# Reshaping a nanobody against a YCII-related domain

The surface that this nanobody covered was a mostly helical patch on a YCII-related domain-containing protein from Actinomycetes. Exposed phenylalanines, a proline and an isoleucine gave it a hydrophobic middle, with a strand bearing a tryptophan alongside.

Target sequence: MDAAEKCLFNRLMMQHTMIVSFDQPIPDSDLDAYLKDVENLMTGSGHVRTFSARRHIRVAGDDHAPVFVATAVVQLGLADLAALNAAFAMPETFELIGRWQARHPYKVVWVNHEPLG

Starting nanobody: QVQLQESGGGLVQAGGSLRLSCAASGSIFFINLIGWYRQAPGKEREFVAAIGSDGSSKYRDSVKGRFTISRDNAKNTVYLQMNSLKPEDTAVYYCAALNSEDGSLQIYWGQGTQVTVSS

Backbone model:
């Protein structure tokens, strides 16, 4: 992380963390495409400082999960709530999310929090 | 819960016009993004148009110049004016909403209204 990136990161006031759970298993290539589309949209928006996404790592215990096992985690780093609002107010966000939800229904649990670590 | 109610669908001759309405109600803080998808039998649901609370809009290329999306924020209602209708516009039209204050990647869908364009 160079000095400019560190300075921008130090101005980060919040993170928005989303736990994404597809209703049915989807092909790995579709999950890759979904996460890449979300990354391109959010990082190209001008409203999101940082983007991270990771897939669930399957373990034997998944078969015994009492509620459900999610598909992926997506985390946005943002300056403030106004930045979050702006990122999700773009018509491009509506198009992307609607297209993917129509193709592969999914649910999201989210939390807005102070930066981790 | 967000509830979306579409109206204004029907049967129309090619070249004709229809105006769709979508009223949003329920547990809504702000609907910053609302718009339309459509689905023809045997096909995937496809994006048509969306409008933000600031009036910014996006259209599917095949409907640009023929369809106009607009909104009345005081009524939480969005309109789709569909002119120069073609048989390929025949579909169930679904209103959909994304609440930007949720920060979610999840769309809320309406029940749909049928549009049929006869040649």
């Amino acid at each position: 992380m160079d000095a400019a990136e560190k300075c921008l990161f130090n101005r980060l006031m919040m993170q928005h963390t989303m736990i994404v759970s597809f209703d049915q298993p989807i092909p790995d290539s579709d999950l890759d495409a979904y996460l890449k589309d979300v990354e391109n949209l959010m990082t190209g928006s001008g409203h999101v400082r940082t983007f991270s996404a990771r897939r669930h790592i399957r373990v034997a215990g998944d078969d015994h999960a009492p509620v459900f096992v999610a598909t992926a985690v997506v985390q946005l780093g943002l300056a403030d709530l106004a930045a979050l609002n702006a990122a999700f107010a773009m018509p491009e966000t509506f198009e992307l999310i609607g297209r993917w939800q129509a193709r592969h229904p999914y649910k999201v649990v989210w939390v807005n929090h102070e930066p981790l670590g | 819960q967000v509830q979306l109610q579409e109206s204004g669908g029907g049967l129309v001759q090619a070249g004709g016009s229809l105006r769709l309405s979508c009223a949003a109600s329920g547990s809504i803080f702000f609907i910053n993004l609302i718009g339309w998808y459509r689905q023809a039998p045997g096909k995937e649901r496809e994006f048509v148009a969306a409008i933000g609370s600031d009036g910014s809009s996006k259209y599917r290329d095949s409907v640009k110049g023929r369809f106009t999306i607009s909104r009345d924020n005081a009524k939480n209602t969005v309109y789709l004016q569909m002119n120069s209708l073609k048989p390929e516009d025949t579909a169930v039209y679904y209103c959909a909403a994304l609440n930007s204050e949720d920060g979610s990647l999840q769309i809320y869908w309406g029940q749909g209204t049928q549009v049929t364009v006869s040649s």

All structures and binding outcomes here were predictions, with no measurements behind them.

At the start, nanobody residues L33, Y37, F47, A50, A96, L98 and I107 surrounded target F94. In CDR2, S56 and K58 lay against target P91, while CDR3 reached toward target V108 and W110. Each design was made from, and compared with, the best one so far, called the parent. Below, residues belong to the nanobody unless marked as the target's.

## I34R/G103S/I107F

With I34R/G103S/I107F, computed binding went up. G103 had offered a backbone hydrogen bond to target H16; serine instead packed against target L84 and F88 and bonded to target N112. F107 kept the isoleucine's contacts with target F94, I97 and G98 and added Q101, although L105 lost its bond to that glutamine. Residue 34 still only grazed target F94. Broader packing probably helped, but no change was tested alone. This design became the parent.

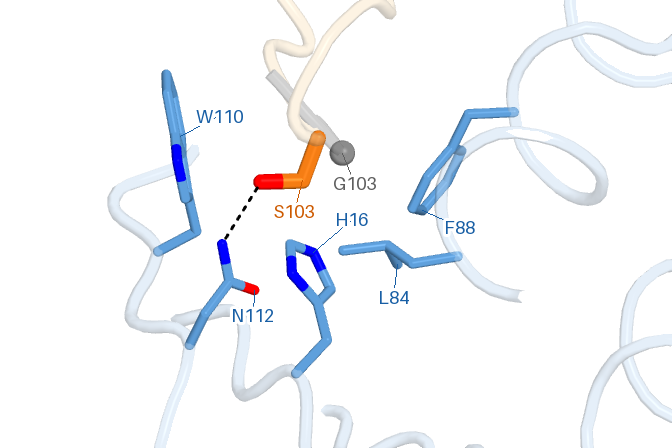
G103S among target H16, L84, F88, W110 and N112, with the old residue gray, the new one orange and the target's residues blue. These views use one predicted model apiece and draw its polar contacts as dashes; a bond that most other predictions lack is treated as absent in the text.

## R34M/F107L

R34M/F107L left predicted binding about the same. Methionine, like arginine, only brushed target F94. L107 retained target F94 and I97 but exchanged packing on target G98 and Q101 for a backbone hydrogen bond to the latter. Gains and losses elsewhere may have balanced, and the parent was kept.

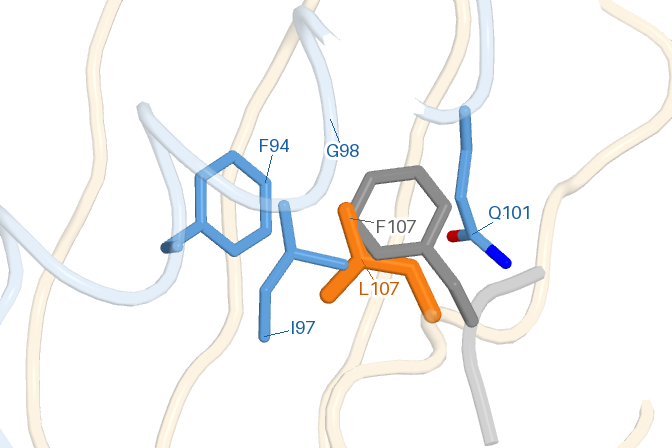
F107L beside target F94, I97, G98 and Q101.

## N32Q/A50M

N32Q/A50M was predicted to bind far more weakly. Residue 32 lost its faint contact with target A89. M50 touched target P91 and F94 as alanine had, but Y37 lost its hydrogen bonds to the backbone of target E95 and R99. The longer methionine may have wedged the surfaces apart.

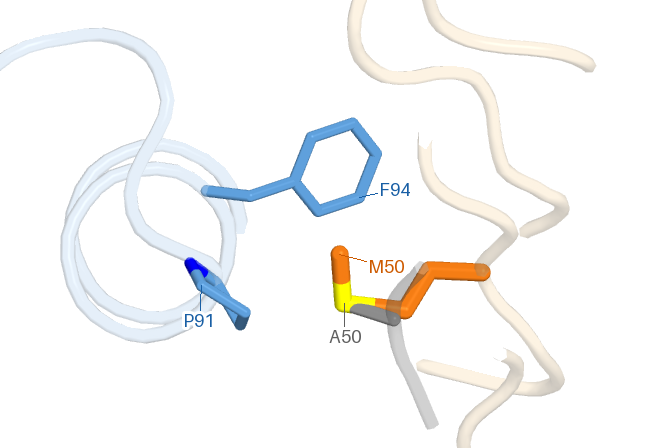
A50M next to target P91 and F94.

## G35K/S56T/S104A

Computed binding fell sharply with G35K/S56T/S104A. In the parent, G35 sat just within reach of target F94, S56 met target P91 and S104 met target W110. The new complex could not be modelled reliably, so crowding by a charged lysine near the hydrophobic centre was only a possible cause.

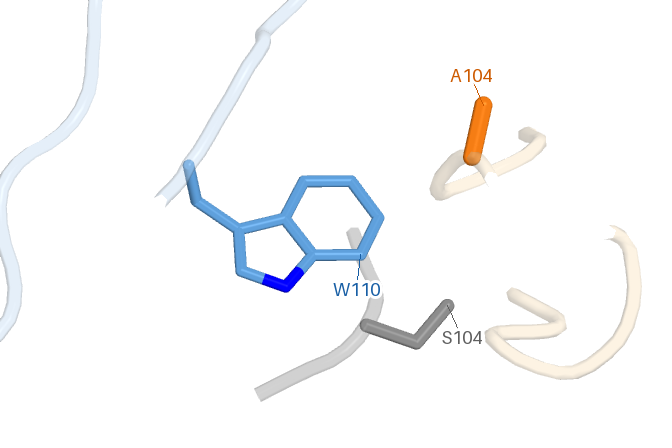
S104A near target W110, with the variant laid onto the parent's pose.

## N32D/G35P/L105V

N32D/G35P/L105V was expected to reduce affinity greatly. L105 had rested on target M18, F88 and V108, while N32 and G35 made only glancing contacts. No dependable arrangement emerged for the variant. Proline, which lacks a backbone hydrogen-bond donor, might have disturbed the nanobody's own strand.

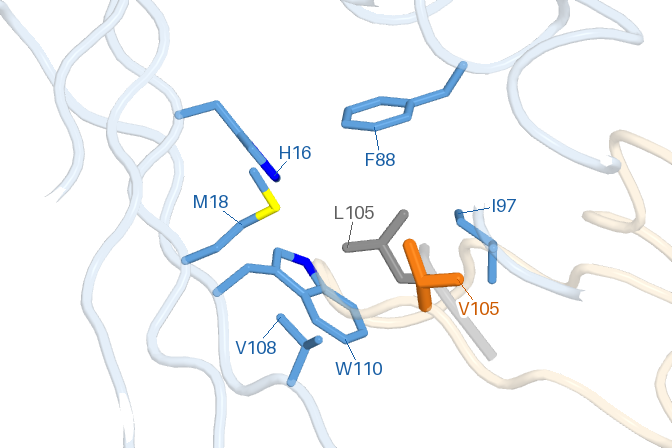
L105V superimposed on the parent's pose, with target H16, M18, F88, I97, V108 and W110.

## S57F/A96W/E101Y

S57F/A96W/E101Y was predicted to diminish binding severely. A96 had packed directly against target F94, whereas S57 and E101 had skimmed target P91 and N85, respectively. The new contacts were uncertain, but a space suited to a methyl group plausibly had no room for tryptophan.

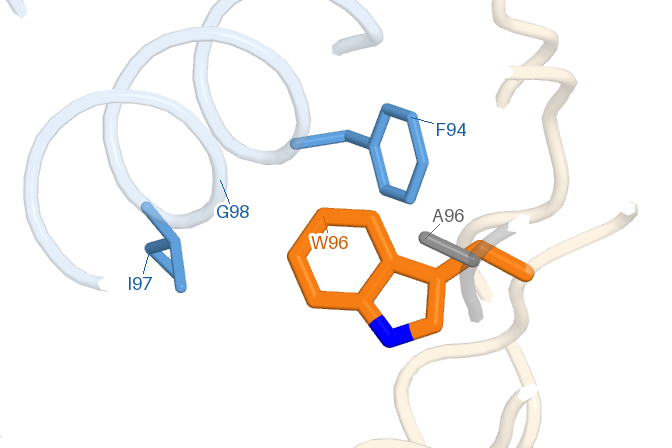
A96W with target F94, I97 and G98.

## R34E/S56A

R34E/S56A sent computed binding far down. Residue 34 still grazed target F94, and residue 56 still met target P91. Elsewhere, L98 left target F94, S103 lost its bond to target N112, and W109 left target A102. The first two losses had also occurred with R34M/F107L, so the contacts explained little. Reversing the charge near a helix carrying glutamates may have mattered.

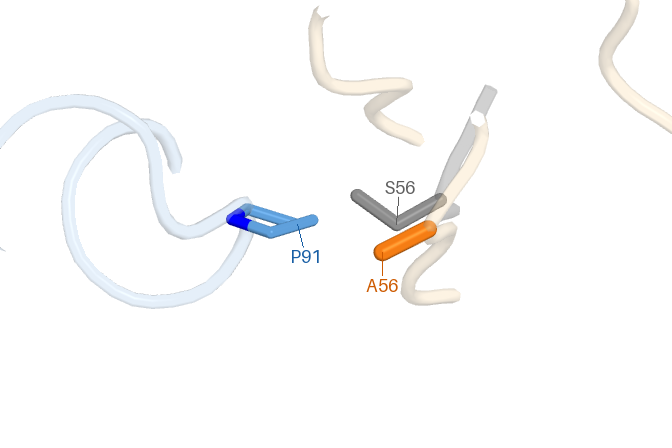
S56A beside target P91.

## A50S/K58E/S103I

Much weaker binding was predicted for A50S/K58E/S103I, with no trustworthy model of the complex. K58 had lain along target P91, E92 and E95, where glutamate would probably be repelled. The other changes put a hydroxyl where A50 had met target P91 and F94, and removed the hydroxyl of S103, which had bonded to target N112.

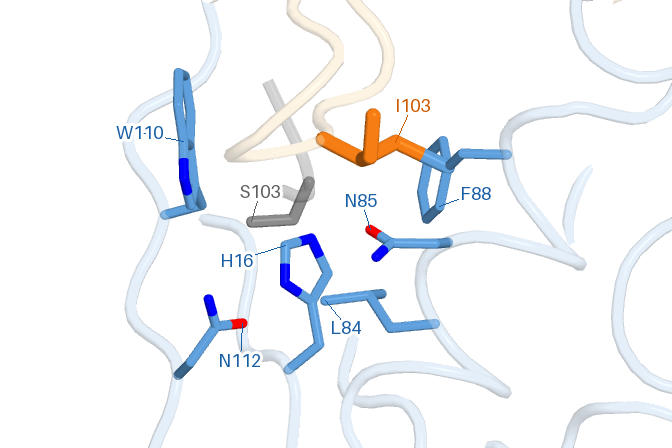
S103I among target H16, L84, N85, F88, W110 and N112.

## A96V/S103Q

A96V/S103Q was expected to cut affinity steeply. Both changes enlarged small interface residues, A96 against target F94 and S103 against target L84 and F88. Crowding was a reasonable guess, although the variant's placement was too uncertain to show it.

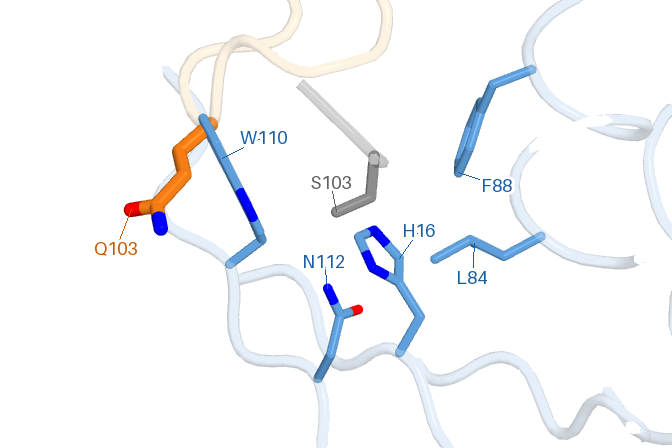
S103Q overlaid on the parent's pose, with target H16, L84, F88, W110 and N112.

## L98R/S104F

For L98R/S104F, computed binding dropped a long way. L98 had covered target F94 and I97; arginine turned to target F88, packing there and bonding to its backbone. Residue 104 also moved to target F88, leaving target W110, and S103 lost target L84 and N112. The rearranged loop apparently fitted less well.

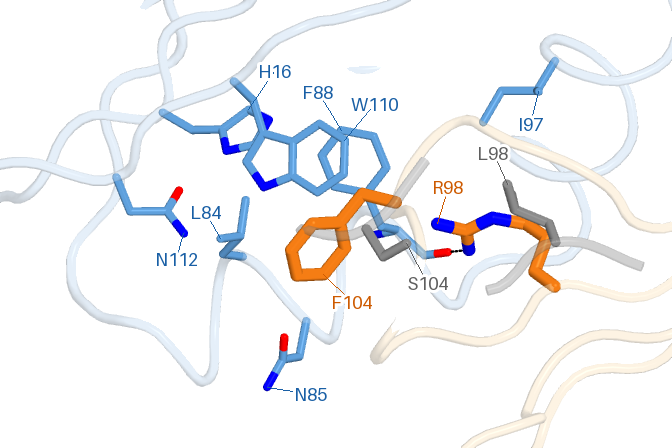
S104F and L98R with target H16, L84, N85, F88, I97, W110 and N112.

## G35I/S103N

G35I/S103N was predicted to bind much more weakly. I35 found no stable partner, and N103 traded the serine's contacts for packing and hydrogen bonds at target W110. The whole nanobody shifted, taking L33 off target A89 and M90 and ending the packing of Y37 on target F94. As with lysine and proline, position 35 may have lacked room for anything beyond glycine.

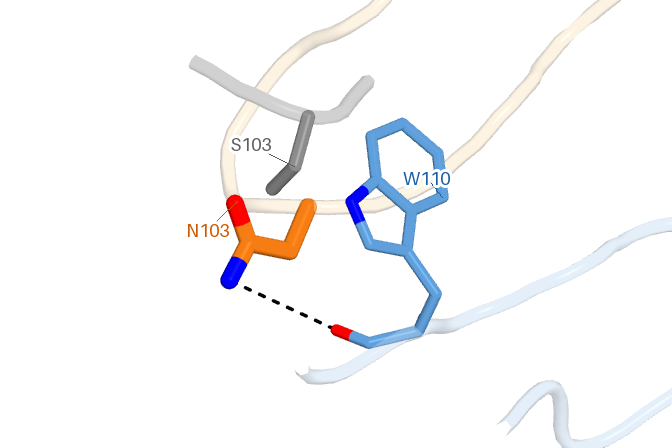
S103N near target W110, with the parent laid onto the new pose.

## S104R/L105Q

S104R/L105Q was expected to enhance affinity. Arginine packed against target W110, as serine had. Q105 kept the leucine's contact with target F88, gave up target M18 and V108, and hydrogen-bonded to target H16. This suggested that a polar group suited the edge of the hydrophobic patch, though either change could have been responsible. Both were carried into the new parent.

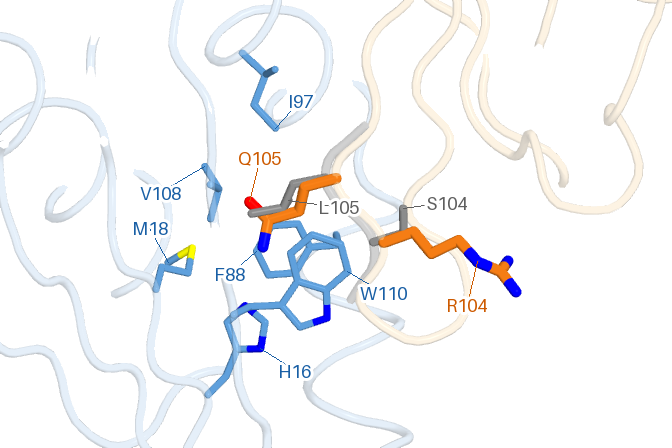
L105Q and S104R with target H16, M18, F88, I97, V108 and W110.

## L98N/D102R

L98N/D102R was predicted to bind more tightly. Yet both positions lost contacts: leucine had packed on target T93, F94 and I97, whereas asparagine only brushed I97, and residue 102 gave up its backbone bond to target N85. Meanwhile, N32 bonded to the backbone of target F88, and L33 moved from target M90 and P91 to F88 and T93. A compact polar residue at 98 may have let CDR1 settle in, though the pair was never separated. This design became the parent.

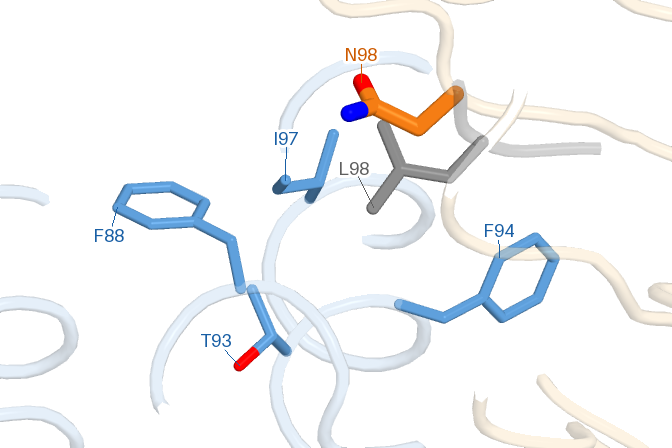
L98N beside target F88, T93, F94 and I97.

## N98F/R104Y

Computed binding went down with N98F/R104Y. F98 packed on target F88 and I97, and Y104 replaced a backbone hydrogen bond to target W110 with packing. L33 slid back to target M90 and P91, and N32 lost its bond to target F88. The ring at 98 seemed to compete with CDR1, and a new salt bridge from E44 to target R103 did not compensate.

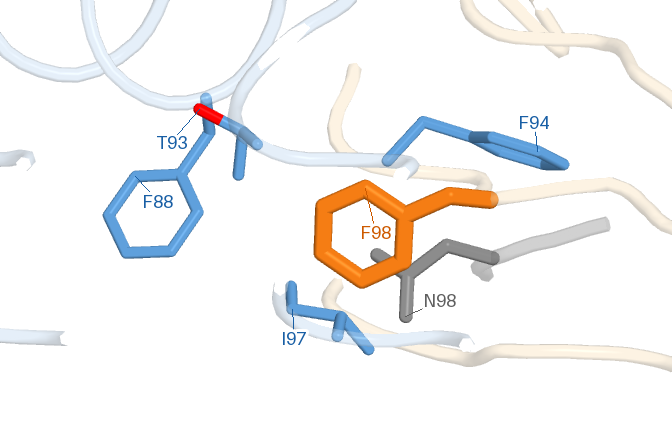
N98F beside target F88, T93, F94 and I97.

## S53M/S100M/R104N

S53M/S100M/R104N was predicted to diminish binding greatly. M53 lost the serine's backbone pairing with target A89. Residues 100 and 104 both stopped hydrogen-bonding to target W110, with M100 packing on target F88 and N104 on the tryptophan. N32 and L33 also let go of target F88. Packing appeared a poor substitute for these polar links.

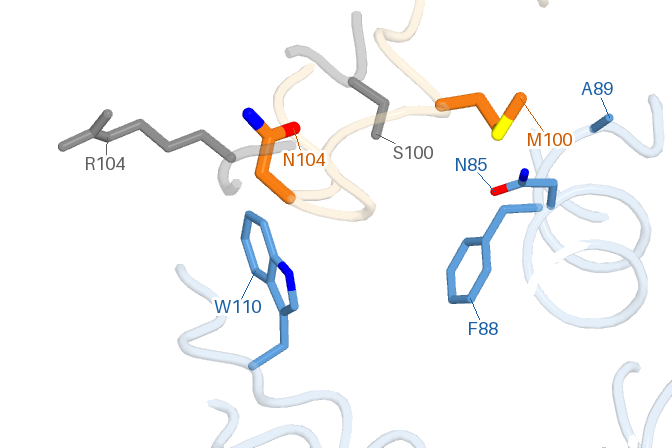
S100M and R104N with target N85, F88, A89 and W110, the parent overlaid on the new pose.

## G52S/S53R/R104Q

G52S/S53R/R104Q was expected to reduce affinity. S52 stayed at the margin near target A89, R53 lost the backbone bond to that residue, and Q104 lay against target W110 without the parent's hydrogen bond. New CDR3 packing on target F88 and I97 apparently failed to offset these losses and the release of target F88 and T93 by CDR1.

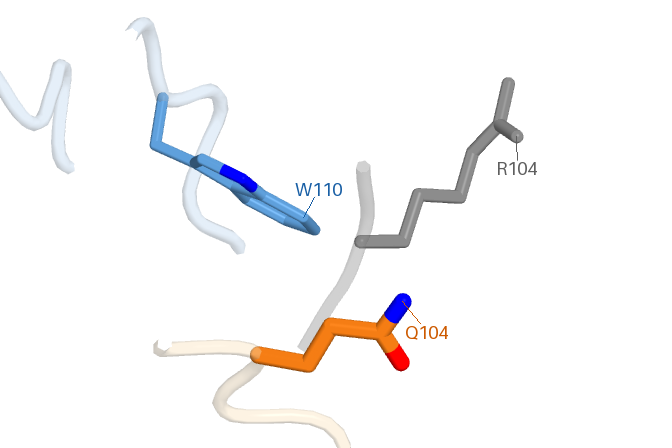
R104Q near target W110, with the parent superimposed on the new pose.

## G52F/S57F

With G52F/S57F, computed binding plunged. F52 packed on target P91, which glycine had only skimmed, while F57 lost the serine's light touch there. N32 and L33 came away from target F88, and L33 from target A89 too. Added bulk in CDR2 may have lifted the neighbouring loop.

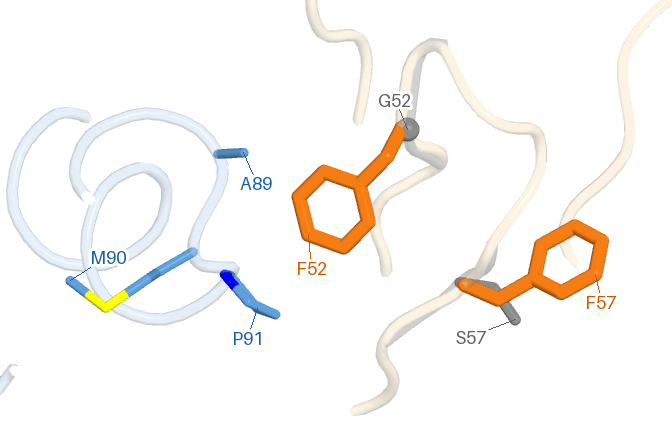
G52F and S57F with target A89, M90 and P91, the parent laid onto the new pose.

## L33I/S56T/R104K

Far weaker binding was predicted for L33I/S56T/R104K. L33 had spanned target F88, A89, T93 and F94, but isoleucine held none of them, perhaps because it branches closer to the backbone. T56 remained marginal at target P91. K104 lost the backbone bond to target W110, and the bonds from S100 and S103 to that residue suffered too. Chemically conservative changes had not preserved the fit.

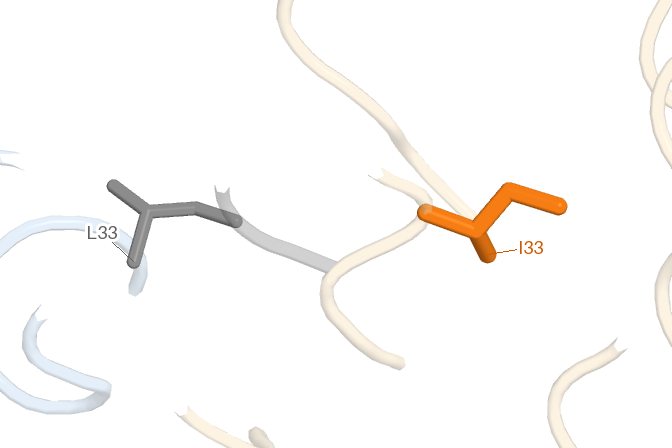
L33I with the parent overlaid on the new pose and no target residue near enough to draw.

## N32L/Q105A

N32L/Q105A was expected to lower affinity drastically. L32 lost the asparagine's bond to target F88, and L33 left target F88, A89 and T93. A105 packed on target Y106 and V108, but its backbone bonded to target Q101 in place of V108. The two amide side chains may have helped position their loops. The parent stayed.

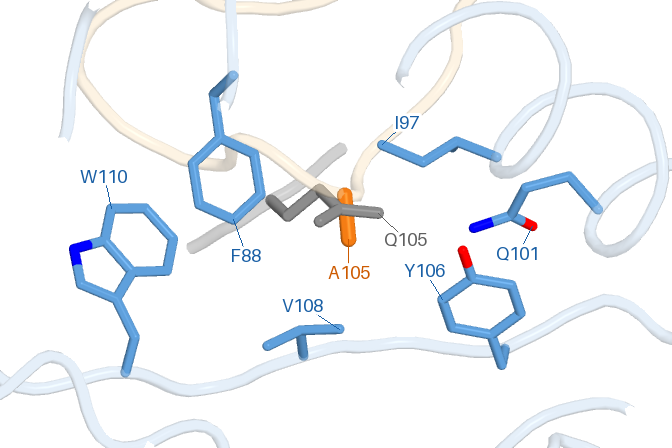
Q105A among target F88, I97, Q101, Y106, V108 and W110.

## The resulting nanobody

The best design came from the L98N/D102R step and carried I34R/L98N/D102R/G103S/S104R/L105Q/I107F. It was predicted to bind far more tightly than the start, with a confidently modelled interface.

Final sequence: QVQLQESGGGLVQAGGSLRLSCAASGSIFFINLRGWYRQAPGKEREFVAAIGSDGSSKYRDSVKGRFTISRDNAKNTVYLQMNSLKPEDTAVYYCAANNSERSRQQFYWGQGTQVTVSS

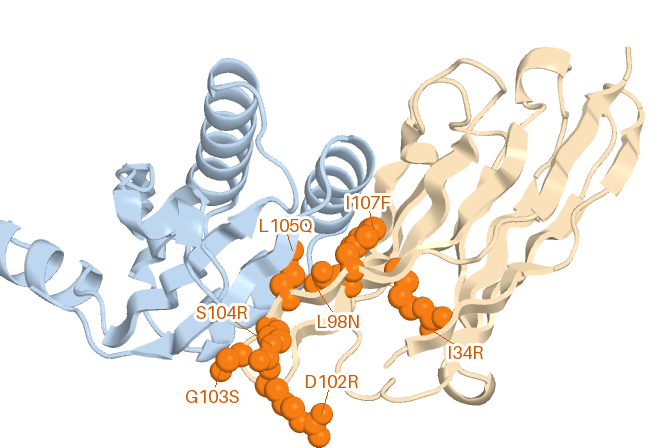
The final complex, with the target pale blue, the nanobody pale orange and side chains that differ from the start as orange spheres.

## What this target wanted

The predictions favored a close hydrophobic collar around target F94: leucine at 33, aromatic rings at 37 and 47, alanines at 50 and 96, and phenylalanine at 107, where leucine did about as well alongside R34M. Y37 also bonded to the helix backbone, and K58 offered a positive charge beside target E92 and E95.

Around that core, they favored polar residues and backbone hydrogen bonds. N32 and S53 held target F88 and A89, while S100, S103, R104 and Q105 fastened CDR3 to the strand at target V108 and W110. Asparagine at 98 appeared to leave room for L33.

The predictions disfavored designs that enlarged positions 35, 50, 52 or 96, replaced S103, put glutamate at 34 or 58, or pulled N32 and L33 off target F88. Because changes always came in groups, these were patterns rather than isolated effects. Added bulk was best avoided wherever it displaced a neighbouring loop, even when the new side chain gained a contact of its own.